# Substitutions in a nanobody against UPF0102 protein ENI12_03475

The target was the bacterial UPF0102 protein ENI12_03475.

Target sequence: MKILGDRGEDAAVRFLKKKGCQIVKRNWRSQAGEVDIIAQDGETLVFVEVKSRGSGSYVSAAESVDARKQKRITRAALIYISSLKDPEGPPLVRFDVICVSGGLKPKVEEHIADAFAMDG

Starting nanobody, numbered sequentially along the chain: QVQLQESGGGLVQPGGSLRLSCAASGSILNILLSGWYRQTPGNQRELVATIFSGGDIVYADSLKGRFTISRENAENTVYLQMNSLKPEDTAIYYCKYIKLKEPRRLKPYWGQGTQVTVSS

Here is the predicted structure of the unmutated complex.
């Protein structure tokens, strides 16, 4: 069983659940891009990118998601939101980055809430 | 408020073409996404085509090559050119916009729908 990204994503899911978030979707894919985790934090829909650090890396979570990746995530989020059946009140949205350690037992090392803004 | 007016639907024979229009009026600043969805009875609305504010376009995989979305920004109108129509394209076609209302609040808007019927 090859599960490098899966183990880090599991750690992020556990972290988010401990913070009181409800997990809505994992590995959401669209023609415009993909989102690792979609979670509900109160009335806010949170789109989460999970990053693992390579050996010897000190790049911050904010620096590890470049503009091209941010655009793909926000567009995937827009596709997801546009597919929802319920048109009641406008959703609040947020884009988070969670950085996890590498290896066989990943741990959440950093959580940047509201790490980047919506981009069309 | 945004008001969406679809037009261009109707009855067409298999192999024929239709062009749908969606004119937007009202508070039309900060539109992040505009596009077309369709719905058959008893089913969920499904994506047909989306154009993002930055100009990138996404189509449903099953429709590639037959449908083309375009946007006329000066008139705030989105078009769907539908060629080589098949009976399975019979549906109500809805225009959809997503507006960024506040830094993190999205507002989806739907048109009333226009019927497309493909039969001899």
């Amino acid at each position: 069983m090859k599960i490098l990204g899966d183990r880090g994503e599991d750690a992020a899911v556990r972290f988010l659940k401990k913070k009181g978030c409800q997990i809505v979707k994992r590995n959401w894919r669209s023609q415009a891009g993909e989102v690792d985790i979609i979670a509900q934090d109160g009335e806010t829909l949170v789109f989460v990118e999970v990053k693992s650090r390579g050996s010897g890396s000190y790049v911050s979570a904010a620096e590890s998601v470049d503009a091209r990746k941010q655009k793909r995530i926000t567009r995937a989020a827009l596709i997801y939101i546009s597919s929802l059946k319920d048109p009641e009140g406008p959703p609040l949205v947020r884009f988070d980055v969670i950085c996890v350690s590498g290896g066989l037992k990943p741990k959440v090392e950093e959580h940047i809430a509201d790490a980047f803004a919506m981009d069309g | 408020q945004v008001q969406l007016q679809e037009s261009g639907g109707g009855l067409v024979q298999p192999g024929g073409s239709l062009r749908l229009s969606c004119a937007a009026s009202g508070s039309i600043l900060n539109i992040l996404l505009s596009g077309w969805y369709r719905q058959t009875p008893g089913n969920q609305r499904e994506l047909v085509a989306t154009i993002f504010s930055g100009g990138d376009i996404v189509y449903a995989d099953s429709l590639k090559g037959r449908f083309t979305i375009s946007r006329e920004n000066a008139e705030n109108t989105v078009y769907l050119q539908m060629n080589s129509l098949k009976p399975e394209d019979t549906a109500i076609y809805y225009c959809k916009y997503i507006k960024l209302k506040e830094p993190r609040r999205l507002k989806p808007y739907w048109g009333q729908g226009t019927q497309v019927t493909v039969s001899s």

All structures and binding effects described here were computed, not measured.

## Threonine 50 to glycine and phenylalanine 52 to histidine

These substitutions in the nanobody's CDR2 were predicted to be advantageous, and the mutant became the baseline. Gly50 gave up threonine's contact with target Ile79. The smaller, more polar His52 kept phenylalanine's contacts with target Arg75 and Leu78 but lost Ala32 and Ile79. The pose shifted, bringing binder Val58 against Ile79, so the benefit may have come from a rearranged fit.

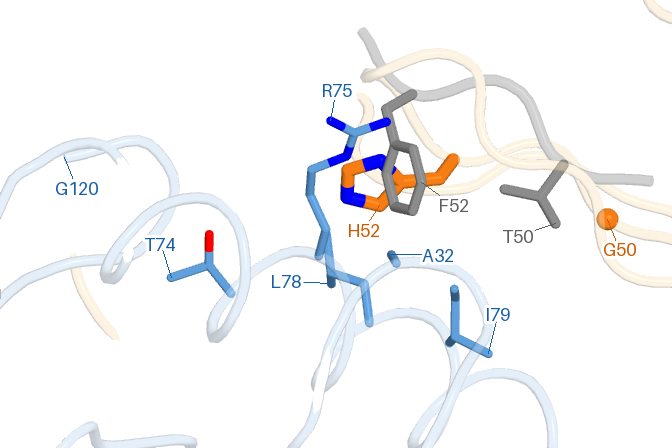
Threonine 50 to glycine and phenylalanine 52 to histidine near target Arg75, Leu78 and Ile79, with old side chains gray, new ones orange and target residues blue. Dashes in these pictures mark polar contacts in a single prediction; only those that persist from model to model count as bonds in the text.

## Serine 53 to arginine and arginine 105 to lysine

Computed binding went down sharply for this CDR2 and CDR3 mutant. Arg53, like serine, only grazed target Asp119. Lys105 loosened arginine's packing on target Leu92, and neighbouring binder Leu106 lost its backbone hydrogen bond with target Pro91, suggesting a less well seated loop.

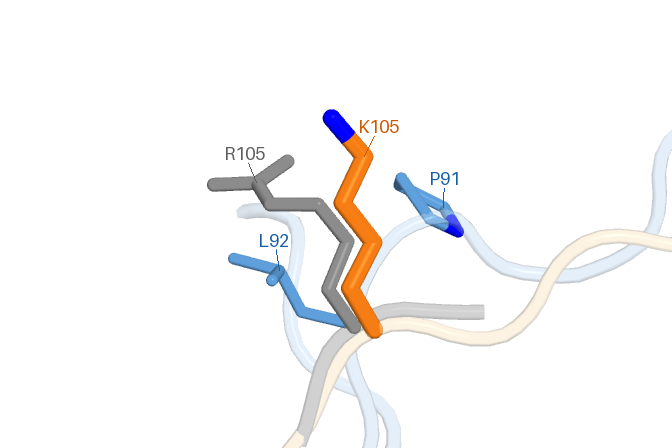
Arginine 105 to lysine beside target Pro91 and Leu92.

## Leucine 32 to arginine and histidine 52 to tyrosine

This CDR1 and CDR2 mutant scored below the baseline. Arg32 retained leucine's packing on target Leu78 and Met118 and added a salt bridge with Asp119. Tyr52 extended histidine's contacts to target Ala32 and Ile79 and hydrogen-bonded to the Arg75 backbone. The pose moved, and the added contacts did not explain the decline.

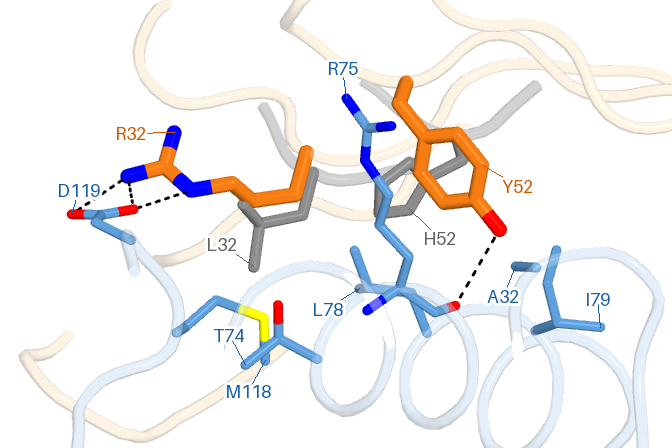
Leucine 32 to arginine and histidine 52 to tyrosine among target Arg75, Leu78, Ile79, Met118 and Asp119.

## Proline 103 to arginine

This single CDR3 substitution was predicted to be beneficial and was carried forward. Proline had made no lasting contact. Arg103 packed against target Asp114 and Ala117 and formed both a salt bridge with Asp114 and a hydrogen bond to its backbone. A long, positive side chain apparently reached an acidic partner that had gone unused.

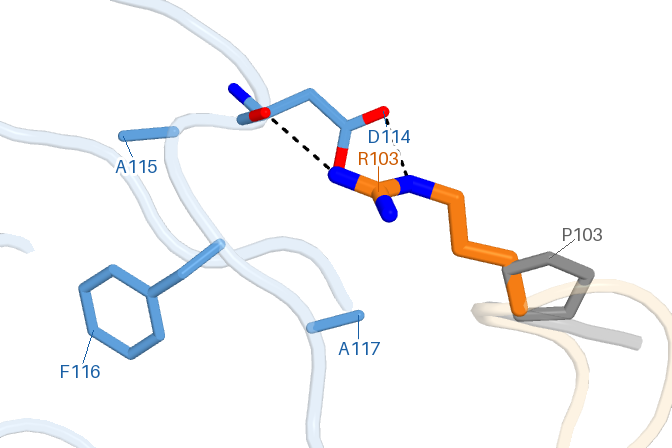
Proline 103 to arginine beside target Asp114 and Ala117.

## Histidine 52 to leucine and isoleucine 57 to histidine

Computed binding went up with this CDR2 pair, which joined the baseline. His52 had rested on target Leu78 alone, whereas Leu52 also met Ile79, plausibly a better match for two aliphatic side chains on a helix. His57 kept isoleucine's hydrogen bond to target Gln31, made through the binder's backbone.

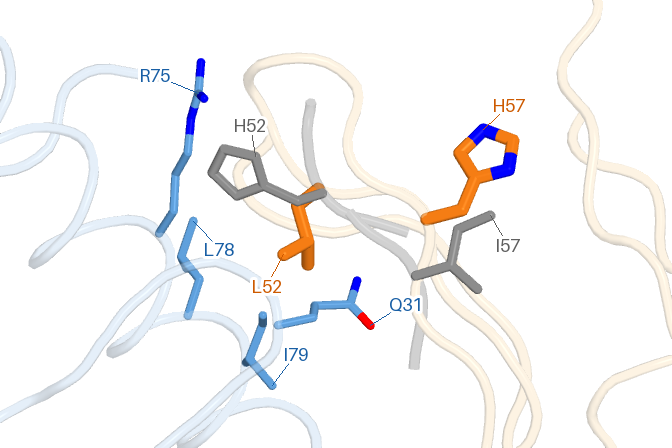
Histidine 52 to leucine and isoleucine 57 to histidine near target Gln31, Leu78 and Ile79.

## Arginine 104 to serine and leucine 106 to isoleucine

Together these CDR3 substitutions were predicted to be strongly deleterious. Ser104 preserved the backbone pairing with target Val93 and added a hydrogen bond there, but lost arginine's packing. Ile106 still contacted target Ile81 and Val93, yet lacked leucine's backbone bond with Pro91. Isoleucine branches close to the main chain, which may have disturbed that alignment.

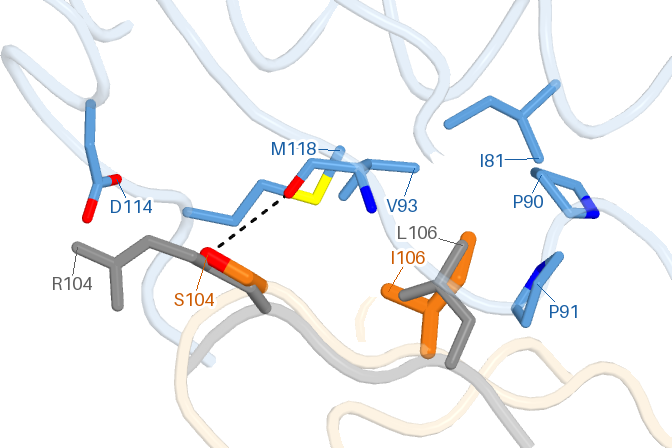
Arginine 104 to serine and leucine 106 to isoleucine near target Ile81, Pro91 and Val93.

## Arginine 103 to proline and proline 108 to leucine

This CDR3 mutant scored far below the baseline. Restoring proline at 103 removed the salt bridge with target Asp114 and the packing on Ala117, undoing an earlier predicted gain. Leu108 traded proline's packing on target Glu88 for glancing contacts nearby, although its share of the loss could not be separated.

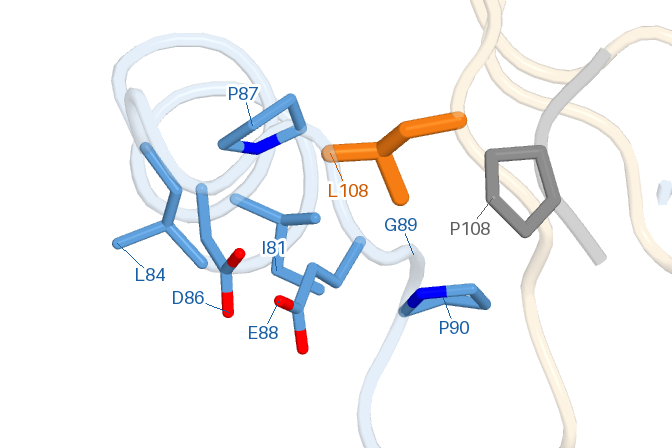
Proline 108 to leucine beside target Ile81 and the loop around Glu88.

## Leucine 52 to proline and serine 53 to threonine

Changing these adjacent CDR2 residues was predicted to be highly damaging. Pro52 only brushed target Leu78 and Ile79, where leucine had packed, and Thr53 lost serine's contact with target Gly120. Proline's compact ring probably lacked the reach to cover the helix.

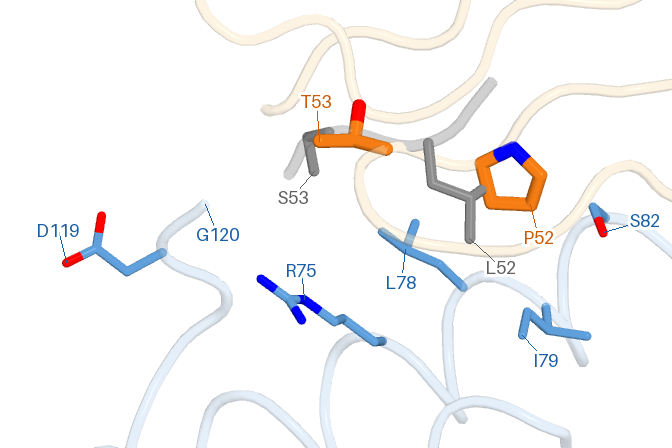
Leucine 52 to proline and serine 53 to threonine near target Leu78, Ile79 and Gly120.

## Leucine 106 to proline

This CDR3 substitution alone sent computed binding steeply down. Pro106 kept leucine's packing on target Ile81 and Val93, but the backbone hydrogen bond with Pro91 disappeared. Proline has no amide hydrogen to donate and restricts the main chain, either of which could have broken the pairing.

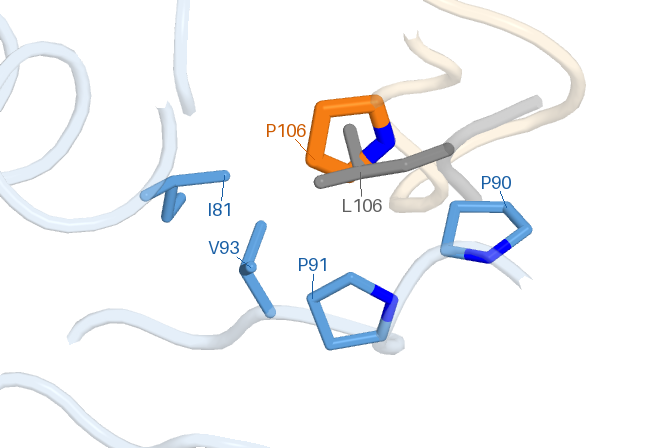
Leucine 106 to proline beside target Ile81, Pro91 and Val93.

## Arginine 103 to lysine and arginine 104 to proline

The prediction for this CDR3 pair was strongly deleterious. Pro104 maintained the packing and backbone bond with target Val93 and also reached Leu92. Lys103, though still positive, lost hold of target Asp114 and Ala117. Charge alone seemed insufficient, perhaps because lysine lacks arginine's length and broad hydrogen-bonding group.

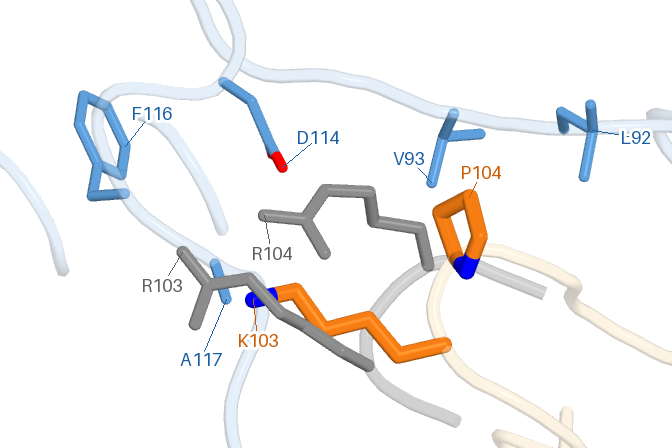
Arginine 103 to lysine and arginine 104 to proline near target Leu92, Val93, Asp114 and Ala117.

## Isoleucine 31 to glycine and arginine 103 to alanine

This CDR1 and CDR3 mutant fell well below the baseline in predicted binding. Gly31 gave up only a marginal contact with target Gly120. Ala103 lost both the salt bridge with target Asp114 and the packing on Ala117, making it the likelier cause.

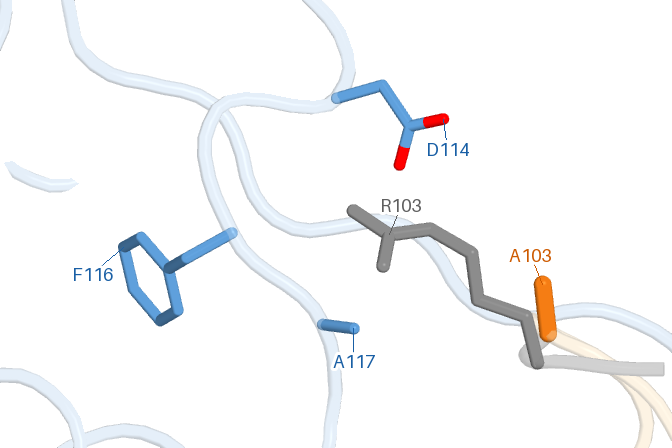
Arginine 103 to alanine near target Asp114 and Ala117.

## Arginine 103 to alanine and arginine 105 to isoleucine

Replacing both CDR3 arginines was predicted to be very damaging. Ala103 could not pair with target Asp114 and scarcely reached Ala117. Ile105 only skimmed target Pro91 and Leu92, as lysine had, suggesting that neither hydrophobicity nor charge alone reproduced arginine's fit against Leu92.

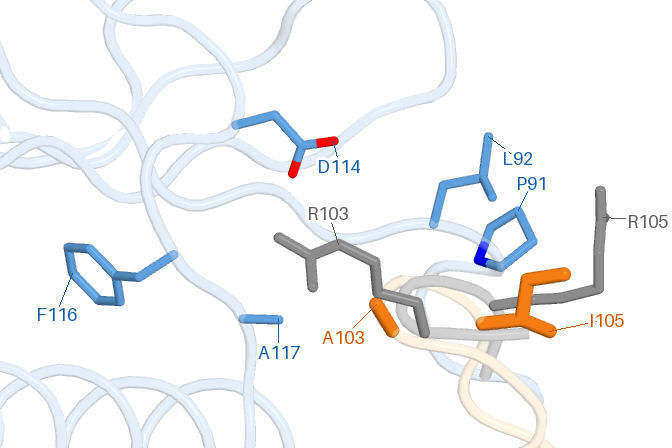
Arginine 103 to alanine and arginine 105 to isoleucine near target Leu92, Asp114 and Ala117.

## Asparagine 30 to tyrosine and lysine 96 to glutamate

Computed binding dropped substantially for this CDR1 and CDR3 mutant. Tyr30 lost asparagine's faint contact with target Gly120. Lys96 had grazed target Pro87, whereas Glu96 packed on and hydrogen-bonded to Ser82. The pose shifted, and binder Leu33 and Gln44 left target Ser82 and Lys85, respectively, possibly outweighing the new bond.

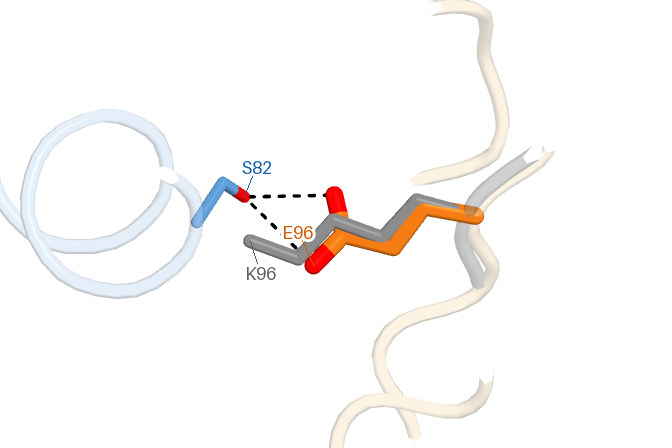
Lysine 96 to glutamate beside target Ser82, with the old binder laid onto the new pose.

## Leucine 52 to histidine

On its own, this CDR2 substitution was predicted to be severely deleterious. His52 packed on target Leu78 and Ile79, as leucine had, and elsewhere binder Leu100 lost target Met118. The contacts explained little of so large an effect, but a polar ring presumably suited this hydrophobic patch less well than leucine.

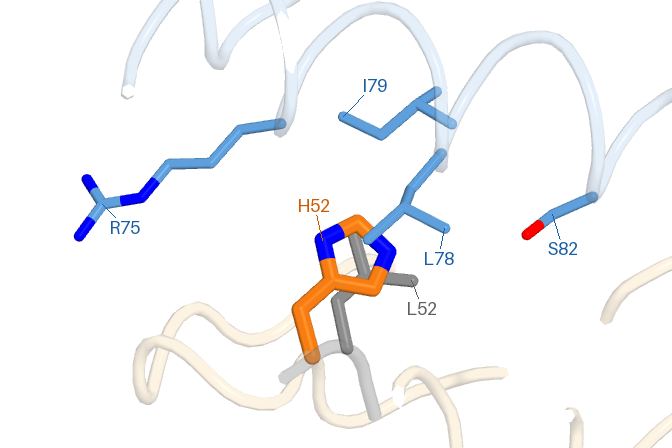
Leucine 52 to histidine against target Leu78 and Ile79.

## Leucine 106 to tyrosine

This CDR3 mutant scored far below the baseline. The larger Tyr106 added target Pro90 and Met118 to leucine's contacts with Ile81 and Val93, but lost the backbone hydrogen bond with Pro91. Isoleucine and proline had lost it too, suggesting that main-chain alignment mattered more here than additional packing.

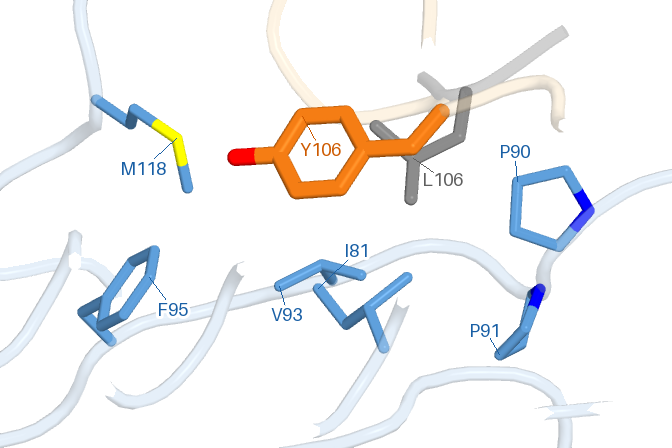
Leucine 106 to tyrosine among target Ile81, Pro90, Pro91, Val93 and Met118.

## Isoleucine 98 to threonine and arginine 104 to glutamine

These CDR3 substitutions were predicted to be damaging. Thr98 lost isoleucine's light contact with target Ile81. Gln104 kept arginine's interactions with target Val93, packed on Ala117 and hydrogen-bonded to the Met118 backbone. However, binder Arg103 lost Ala117 and its salt bridge with Asp114, so glutamine may have displaced a more valuable neighbour.

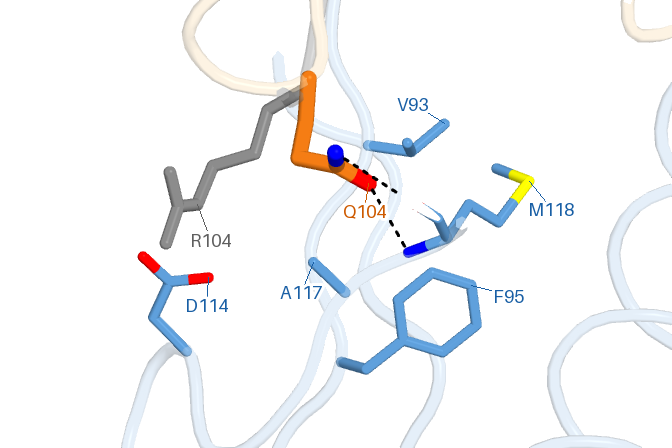
Arginine 104 to glutamine near target Val93, Asp114, Ala117 and Met118.

## The resulting design

The best design combined threonine 50 to glycine, phenylalanine 52 to leucine, isoleucine 57 to histidine and proline 103 to arginine. Its computed binding was far above that of the starting nanobody, and its interface was modelled with confidence.

Final sequence: QVQLQESGGGLVQPGGSLRLSCAASGSILNILLSGWYRQTPGNQRELVAGILSGGDHVYADSLKGRFTISRENAENTVYLQMNSLKPEDTAIYYCKYIKLKERRRLKPYWGQGTQVTVSS

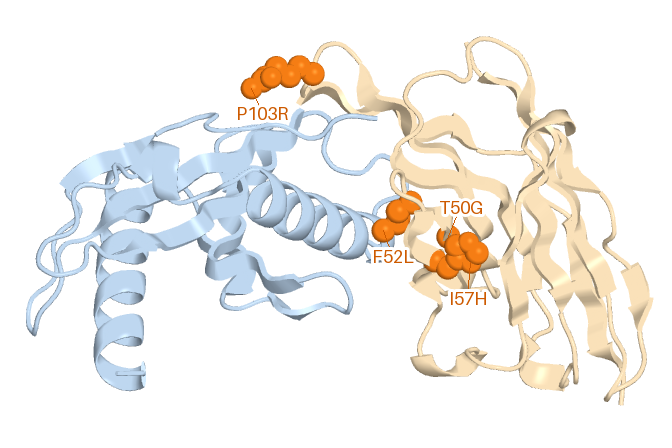
The whole final complex, with the target pale blue, the binder pale orange and side chains that differ from the start as orange spheres.

## What the predictions favored

On the target's helix, the predictions favored leucine at binder position 52, covering Leu78 and Ile79. Binder Leu32 and Val58 extended this hydrophobic packing, while binder Asp56 and Glu46 formed salt bridges with target Arg75 and Lys85. Gly50 and His57 were never tested alone, so their contributions remained uncertain.

In CDR3, the predictions favored arginine at 103 to pair with target Asp114, and leucine at 106 to pack on Ile81 and Val93 while keeping its backbone bond with Pro91. Arginines at 104 and 105, lying against target Val93 and Leu92, also appeared worth keeping, though they were only replaced in double mutants.

The changes to avoid, by these predictions, were histidine or proline in place of Leu52, shorter side chains at 103, and proline, isoleucine or tyrosine at 106. Extra contacts did not raise computed binding when they came at the cost of the Asp114 salt bridge or the backbone pairing with Pro91.